Interviewer: One lysine stands out on our target, dual specificity protein phosphatase 23 from Daphnia: it sits on a helix and meets three residues of the starting nanobody.

The target sequence is: MDSSTPRNFSWLEDGKIAALAFPEKREDLEFLANQGIRYLVTLTKELKPRVEEVPALIGINICVDDYCTFTLEQVQQFISICEKALEKKEGIAVHCRAGIGRTGTLLACYLVRFKQLKPEEAILHVRTARPHSIETVEQEKTVADYFKFLYLEQAC

The starting nanobody is: EVQLVESGGGVVQPGRSLRLSCAASGFDFSIAIMHWVRQAPGKGLEWIGNIEFLNNKKYNPSLKSLVTISRDDSTNTLYLQMNSLRAEDTAIYYCARGLFFPGVIYTDSLTSYWGKGTLVTVSS

Predicted complex (target, then binder):
């Protein structure tokens, strides 16, 4: 059976976290499930994939307006999902419309948290793996702010 | 509009147990990171603990053996179970949504949302 790869799909870390553009078709969602992805994190407000059509996926919304970045609370919510998925050895996919700006921002935060990268290193890594990721200064600032939260104001 | 309403406070004897509730509305409770915080008379705010996605929990180390946080996503309700209560546990107890960690408590509307609190008095 042929399954098409969803638009702009790639693993940031194999079997753990992937990113894509908006998954328009049921086949896109089925592809994610077949890759071992359990959690699909949707960042768009105006469009939602029909995740309920694929019972193997859990759909989660962390919606961000156009031209806005994430609050630290939203970043922490995303990281909490990642922590649970990693604990259960289940994959995560994150998407927005194109899979680069908002999506790239959260991918960089993932690297800060789980690979202990500095903000500049995390941003560079995401941009190298997914060209044109992290489109605004405000999105870059969110990654830096999350690093400060983790390493300058630590929690046990 | 975000709303958090605590209940279950009152006067309780030392050594007894008490369960507090927090009814939540106006947001997606199931992915929220929810916290309990307390303030004893004449004291500052003390973070008790939180509960995250799929019941991952963190506690203030000094209170870990005395409290249990739980949630019911079907009723949008957060719970605090407190055991072996002592006079020093007398405080106003708040539920909160937002960004917290030990030593830093955010109170503005950009980083946290708070209930009005429920008073627990532990006395003979």

How do they meet?

Designer: That lysine is Lys84, with each chain numbered sequentially rather than by an antibody scheme. The binder's CDR2 loop covers it, CDR1 rests against target Gln76 and Gln77, and CDR3 reaches target Leu72, Glu73, Phe149 and Glu153. All structures and binding effects here are computed, with no experimental test.

Interviewer: Is the p.Leu54Gly variant predicted to bind more or less avidly than our first baseline, the starting design?

Designer: More avidly, and it becomes the baseline. In CDR2, Leu54 lies against target Lys84 and hydrogen-bonds to it through the backbone. Glycine keeps that bond without the side chain, while binder Glu52 loses its hydrogen bond to target Ser80. Those losses don't explain a gain, but glycine may let the loop bend with less strain.

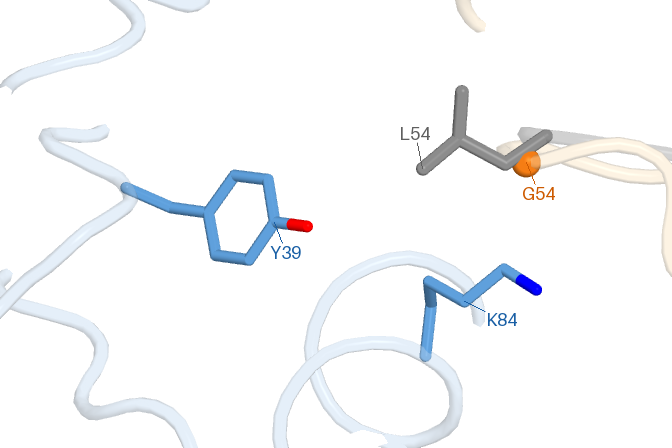
The p.Leu54Gly replacement is shown with the old side chain in gray, the new residue in orange, and target Tyr39 and Lys84 in blue. Throughout, dashed lines are the polar contacts of just the one model drawn; the text counts only contacts that most of the models share.

Interviewer: Is this binder improved by p.Ile33Val?

Designer: It appears not; predicted binding worsens. Both residues touch target Gln76 from CDR1, and the bond from binder Glu52 to target Ser80 returns. Valine is one carbon smaller, so it may fill the space against the helix less well. Ile33 stays.

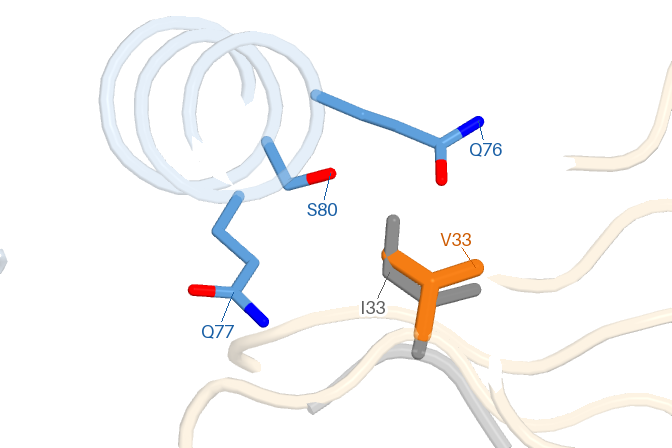
The p.Ile33Val replacement appears beside target Gln76, Gln77 and Ser80.

Interviewer: Give me a call on p.Phe53Leu/p.Gly98Ala: keep, cut, or indifferent?

Designer: Cut; predicted binding worsens sharply, and the variant has no reliable placement on the target. Binder Phe53 in CDR2 nestles among target Tyr39, Ile60, Ser80, Ile81 and Lys84, while Gly98 in CDR3 grazes target Glu73 and Gln76. Losing the broad ring could hurt, as could adding a methyl group at 98, and this pair cannot separate the two.

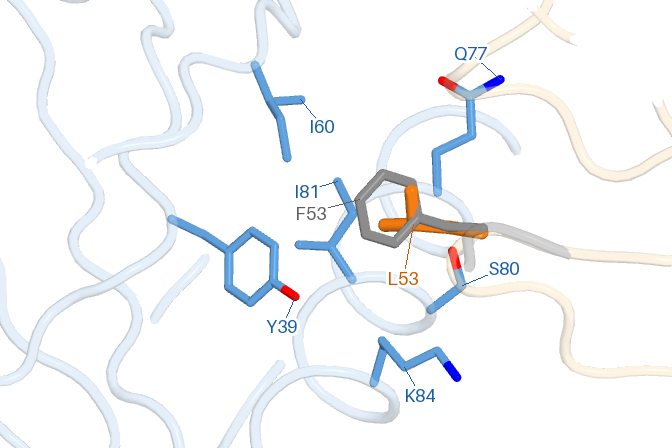
The p.Phe53Leu replacement is overlaid on the baseline pose near target Tyr39, Ile60, Ile81 and Lys84.

Interviewer: Would the binder bind better or worse after p.Glu52Thr?

Designer: Much worse, by the prediction. Glu52 in CDR2 rests on target Ser80, close to the like charge of target Glu83. Threonine removes that repulsion, yet no convincing complex emerges. Its short, branched side chain may suit this spot poorly.

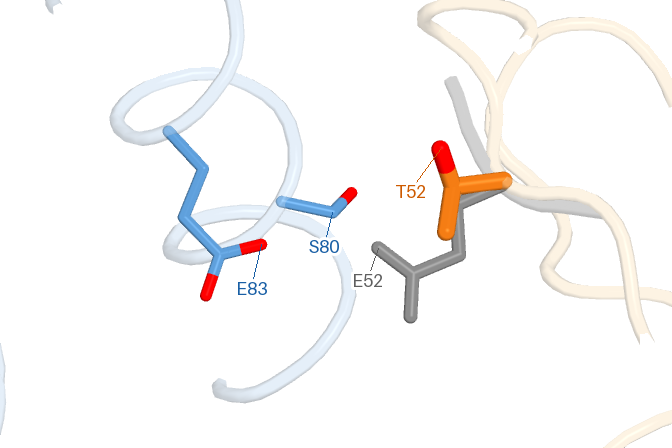
The p.Glu52Thr replacement is overlaid on the baseline pose beside target Ser80 and Glu83.

Interviewer: Does the p.Arg97His/p.Leu99Met variant bind the target more tightly than the baseline?

Designer: No; modelled binding is far weaker, with no dependable arrangement. In the baseline's CDR3, Arg97 forms a salt bridge with target Glu73, and Leu99 lies against target Leu72, Gln76 and Phe149. Histidine is shorter than arginine and mostly uncharged, so a lost bridge is plausible, though this variant alone cannot assign the blame.

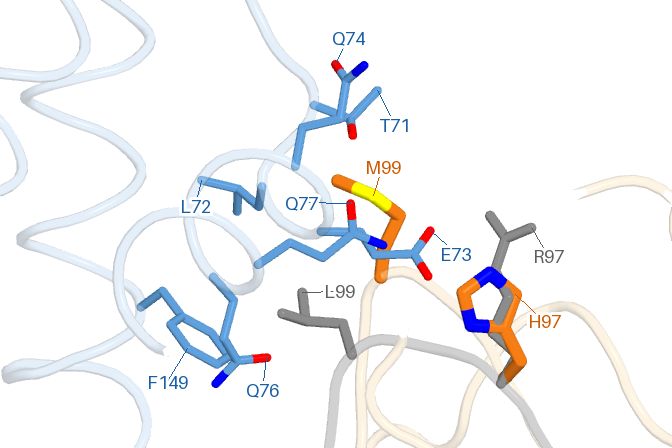
The p.Arg97His/p.Leu99Met pair is overlaid on the baseline pose near target Leu72, Glu73, Gln76 and Phe149.

Interviewer: Tell me, does the p.Asn56Ile variant bind more or less avidly than the baseline?

Designer: Less avidly, as computed. Asn56 in CDR2 hydrogen-bonds to target Lys84. Isoleucine instead leans on target Glu83 and Lys84, and binder Glu52 regains its bond to target Ser80. A hydrocarbon beside two charged residues seems a poor exchange for a polar partner, so Asn56 stays.

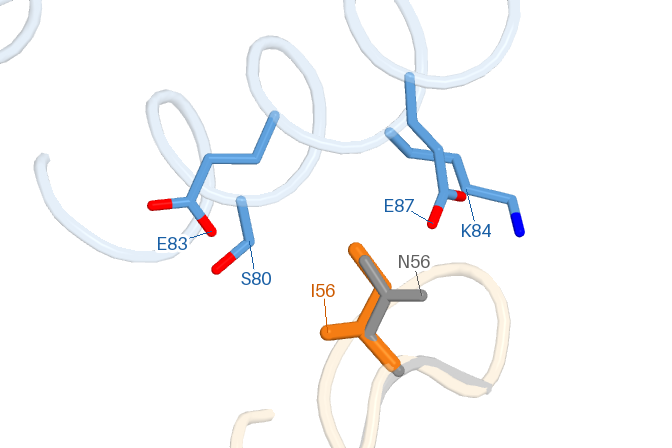
The p.Asn56Ile replacement appears with target Ser80, Glu83, Lys84 and Glu87.

Interviewer: Is the binder improved by p.Gly98Arg?

Designer: It appears not; expected binding falls steeply. Binder Gly98 only brushes target Glu73 and Gln76. Arginine could in principle pair with that glutamate, but the variant cannot be placed with confidence. There may be too little room, or CDR3 may depend on glycine's backbone freedom.

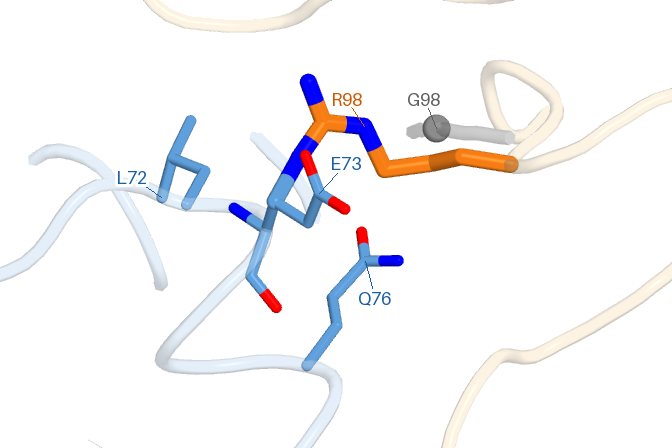
The p.Gly98Arg replacement appears with target Leu72, Glu73 and Gln76.

Interviewer: Your call on p.Glu52Leu: keep, cut, or indifferent?

Designer: Cut; predicted binding is much poorer. Binder Glu52's contact with target Ser80 gives way to an uncertain complex, as with threonine. Removing the charge near target Glu83 is evidently not enough. Both replacements branch closer to the backbone than glutamate does, which might make them awkward here.

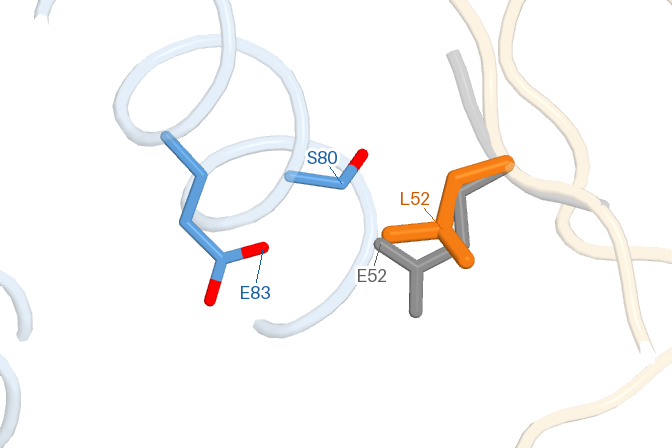
The p.Glu52Leu replacement is overlaid on the baseline pose beside target Ser80 and Glu83.

Interviewer: Would binding be better or worse after p.Phe53Glu?

Designer: Far worse in the prediction, which settles on no clear binding position. Binder Phe53 covers a largely nonpolar patch formed by target Tyr39 and Ile60 on strands and Ile81 on the helix. Burying a carboxylate there would probably cost more than nearby target Lys84 could repay.

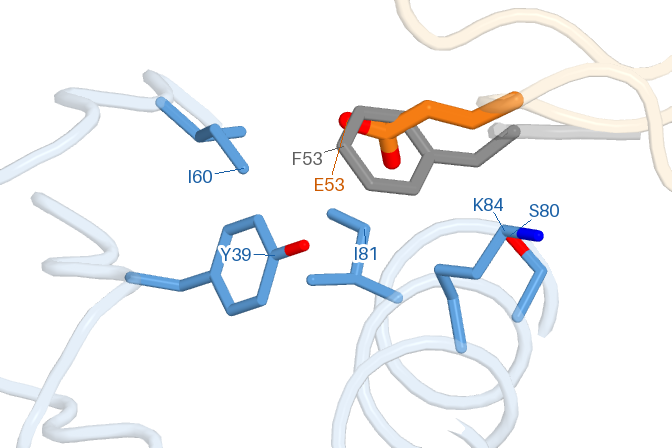
The p.Phe53Glu replacement is overlaid on the baseline pose among target Tyr39, Ile60, Ser80, Ile81 and Lys84.

Interviewer: Does p.Leu99Met alone give tighter binding than the baseline?

Designer: No, predicted binding is essentially unchanged, and Leu99 stays. Methionine keeps target Leu72 and Phe149 and trades Gln76 for Glu73, while binder Glu52 again bonds to target Ser80. Either hydrophobic side chain seems to serve. That points to p.Arg97His as the likely trouble in the earlier pair.

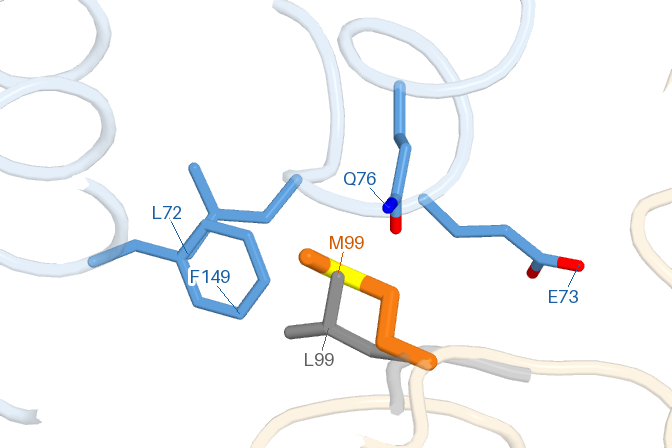
The p.Leu99Met replacement appears with target Leu72, Glu73, Gln76 and Phe149.

Interviewer: Is the p.Gly54Phe variant expected to bind more or less avidly than the baseline?

Designer: Far less avidly. Binder Gly54 holds target Lys84 through its backbone alone, and with phenylalanine there is no trustworthy fit to inspect. Since leucine also trails glycine, I infer that bulk or reduced flexibility disturbs this part of CDR2.

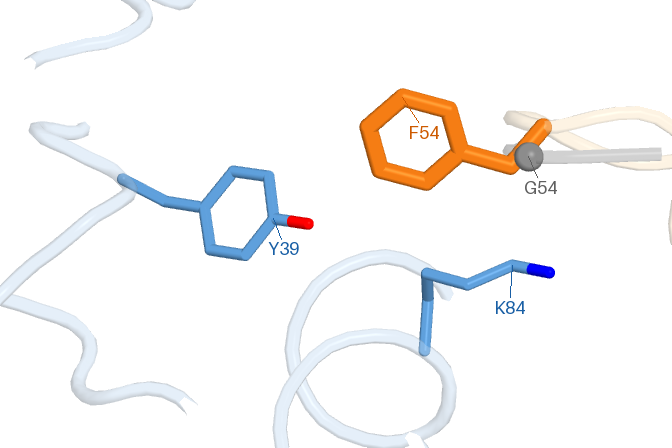
The p.Gly54Phe replacement appears beside target Tyr39 and Lys84.

Interviewer: Does p.Ile31Tyr improve the binder?

Designer: It appears not; computed binding worsens greatly. Ile31 in CDR1 sits against target Gln77, whereas the tyrosine variant has no well-defined docking. The longer aromatic side chain may not fit where compact isoleucine meets the helix.

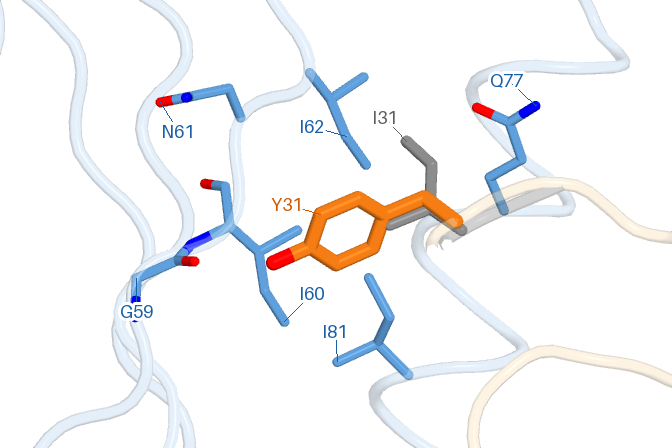
The p.Ile31Tyr replacement is overlaid on the baseline pose near target Ile60, Asn61, Ile62, Gln77 and Ile81.

Interviewer: Give me a call on p.Gly54Ser/p.Arg97Tyr: keep, cut, or indifferent?

Designer: Cut; modelled binding drops heavily, and the new contacts are uncertain. Tyrosine cannot reproduce binder Arg97's salt bridge to target Glu73, and serine may restrict the backbone that bonds to target Lys84. Either could be responsible, so this doesn't tell us whether position 54 tolerates a small side chain.

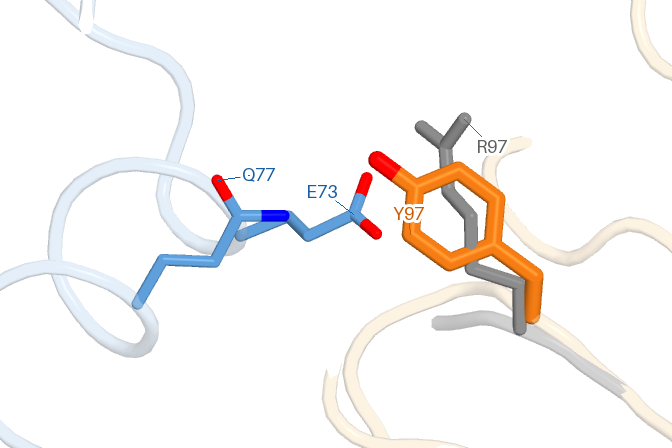
The p.Arg97Tyr replacement is overlaid on the baseline pose beside target Glu73 and Gln77.

Interviewer: Would the binder do better or worse after p.Phe53Ile/p.Phe100Leu?

Designer: Much worse, according to the prediction, with no credible bound arrangement. Binder Phe53 spans the patch around target Tyr39, Ile60 and Ile81, while Phe100 in CDR3 just skims target Gln76 and Phe149. Both replacements keep hydrophobicity but give up a flat ring. I suspect position 53 because its contacts are broader, though neither change is isolated.

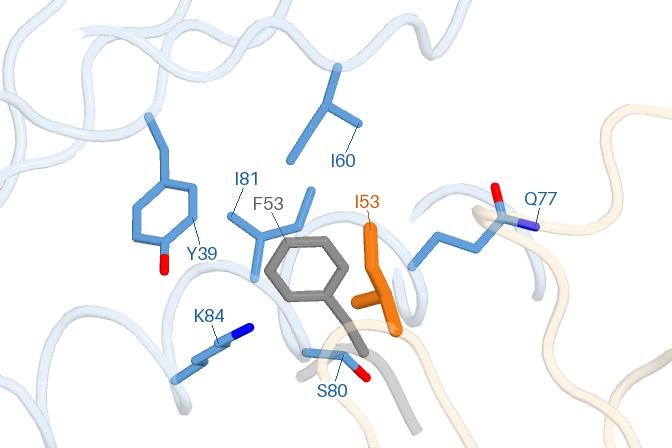
The p.Phe53Ile replacement appears among target Tyr39, Ile60, Ile81 and Lys84.

Interviewer: Does the p.Gly54Arg variant hold the target more tightly than the baseline?

Designer: No; predicted binding is far weaker. The complex is too uncertain to say whether the backbone bond to target Lys84 survives. Arginine brings a positive charge near that lysine, but uncharged phenylalanine also fares badly, so size or backbone shape is the likelier common cause.

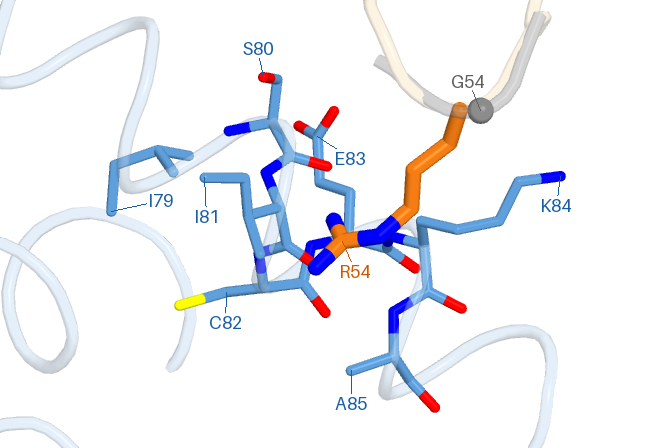
The p.Gly54Arg replacement is overlaid on the baseline pose near target Ser80, Ile81, Glu83 and Lys84.

Interviewer: Tell me whether the p.Glu52Met/p.Phe101Arg variant binds more or less avidly than the baseline.

Designer: Far more avidly, as predicted, and it becomes the baseline. Binder Met52 makes only light contact with target Ser80 and Glu83, and glutamate's like charge is gone. In CDR3, Phe101 lies against target Phe149, Glu153 and Gln154; Arg101 keeps only Phe149. Binder Leu99 also gains contact with target Glu73.

Unbranched methionine may relieve the repulsion while fitting where threonine and leucine do not. Arginine may suit the acidic surroundings of target Glu153, although it forms no salt bridge in this model. The replacements arrive together, so neither gets the credit alone.

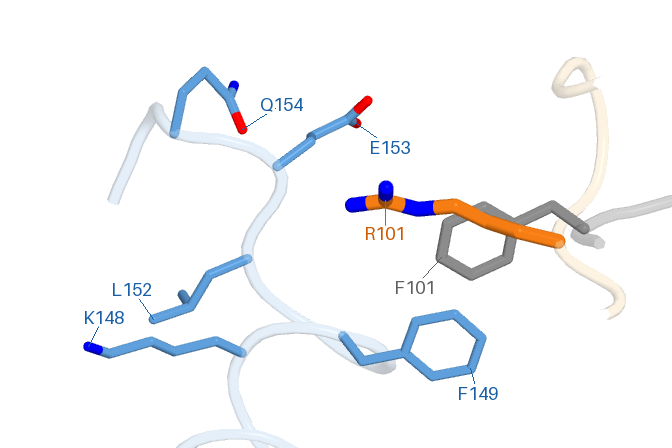
The p.Phe101Arg replacement appears with target Phe149, Glu153 and Gln154.

Interviewer: Is this binder improved by p.Ile33Gln?

Designer: It appears not; predicted binding is much worse, so Ile33 stays. Glutamine keeps the contact with target Gln76 and adds a hydrogen bond to it, while binder Arg101 gains a salt bridge to target Glu153. These contacts don't explain the loss. Taken with valine, the result suggests that isoleucine's size and nonpolar shape both matter.

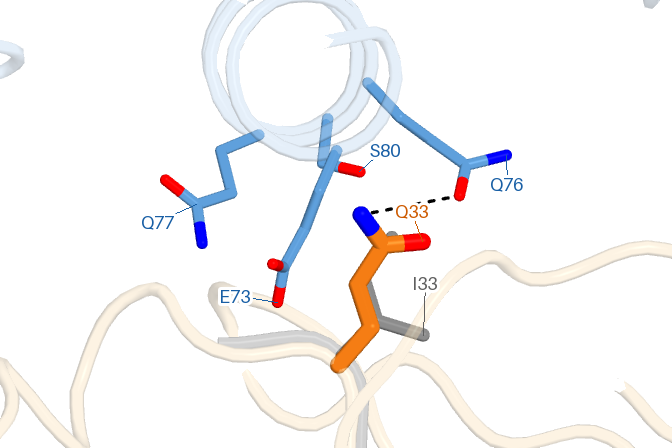
The p.Ile33Gln replacement appears with target Glu73, Gln76, Gln77 and Ser80.

Interviewer: Which design comes out best overall?

Designer: The one carrying p.Glu52Met/p.Leu54Gly/p.Phe101Arg. It is predicted to bind far better than the start, with a confidently modelled interface.

Its sequence is: EVQLVESGGGVVQPGRSLRLSCAASGFDFSIAIMHWVRQAPGKGLEWIGNIMFGNNKKYNPSLKSLVTISRDDSTNTLYLQMNSLRAEDTAIYYCARGLFRPGVIYTDSLTSYWGKGTLVTVSS

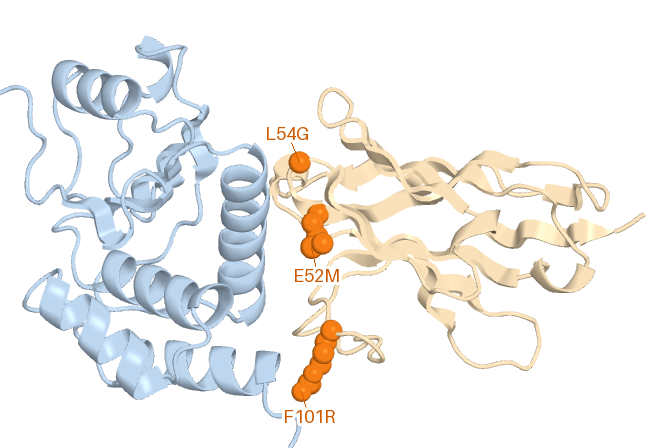
The whole final complex shows the target in pale blue and the binder in pale orange, with side chains that differ from the start as orange spheres.

Interviewer: What does this target want from a binder?

Designer: In CDR2, the predictions favor aromatic Phe53 over target Tyr39, Ile60 and Ile81, with flexible Gly54 and polar Asn56 hydrogen-bonding to target Lys84. In CDR1, they favor isoleucines at 31 and 33, against target Gln77 and Gln76 respectively. In CDR3, they favor positive Arg97 opposite target Glu73, glycine at 98, and leucine or methionine at 99 against target Leu72 and Phe149; Phe100 adds a backbone bond to target Gln76. Binder Met52 and Arg101 are favored as a pair.

On the binder, the predictions argue against large side chains at 54 and 98, an acid at 53, threonine or leucine at 52, tyrosine at 31, valine or glutamine at 33, and isoleucine at 56. Giving up the charge at 97 probably hurts too. An added hydrogen bond or salt bridge does not by itself mean better predicted binding at this site.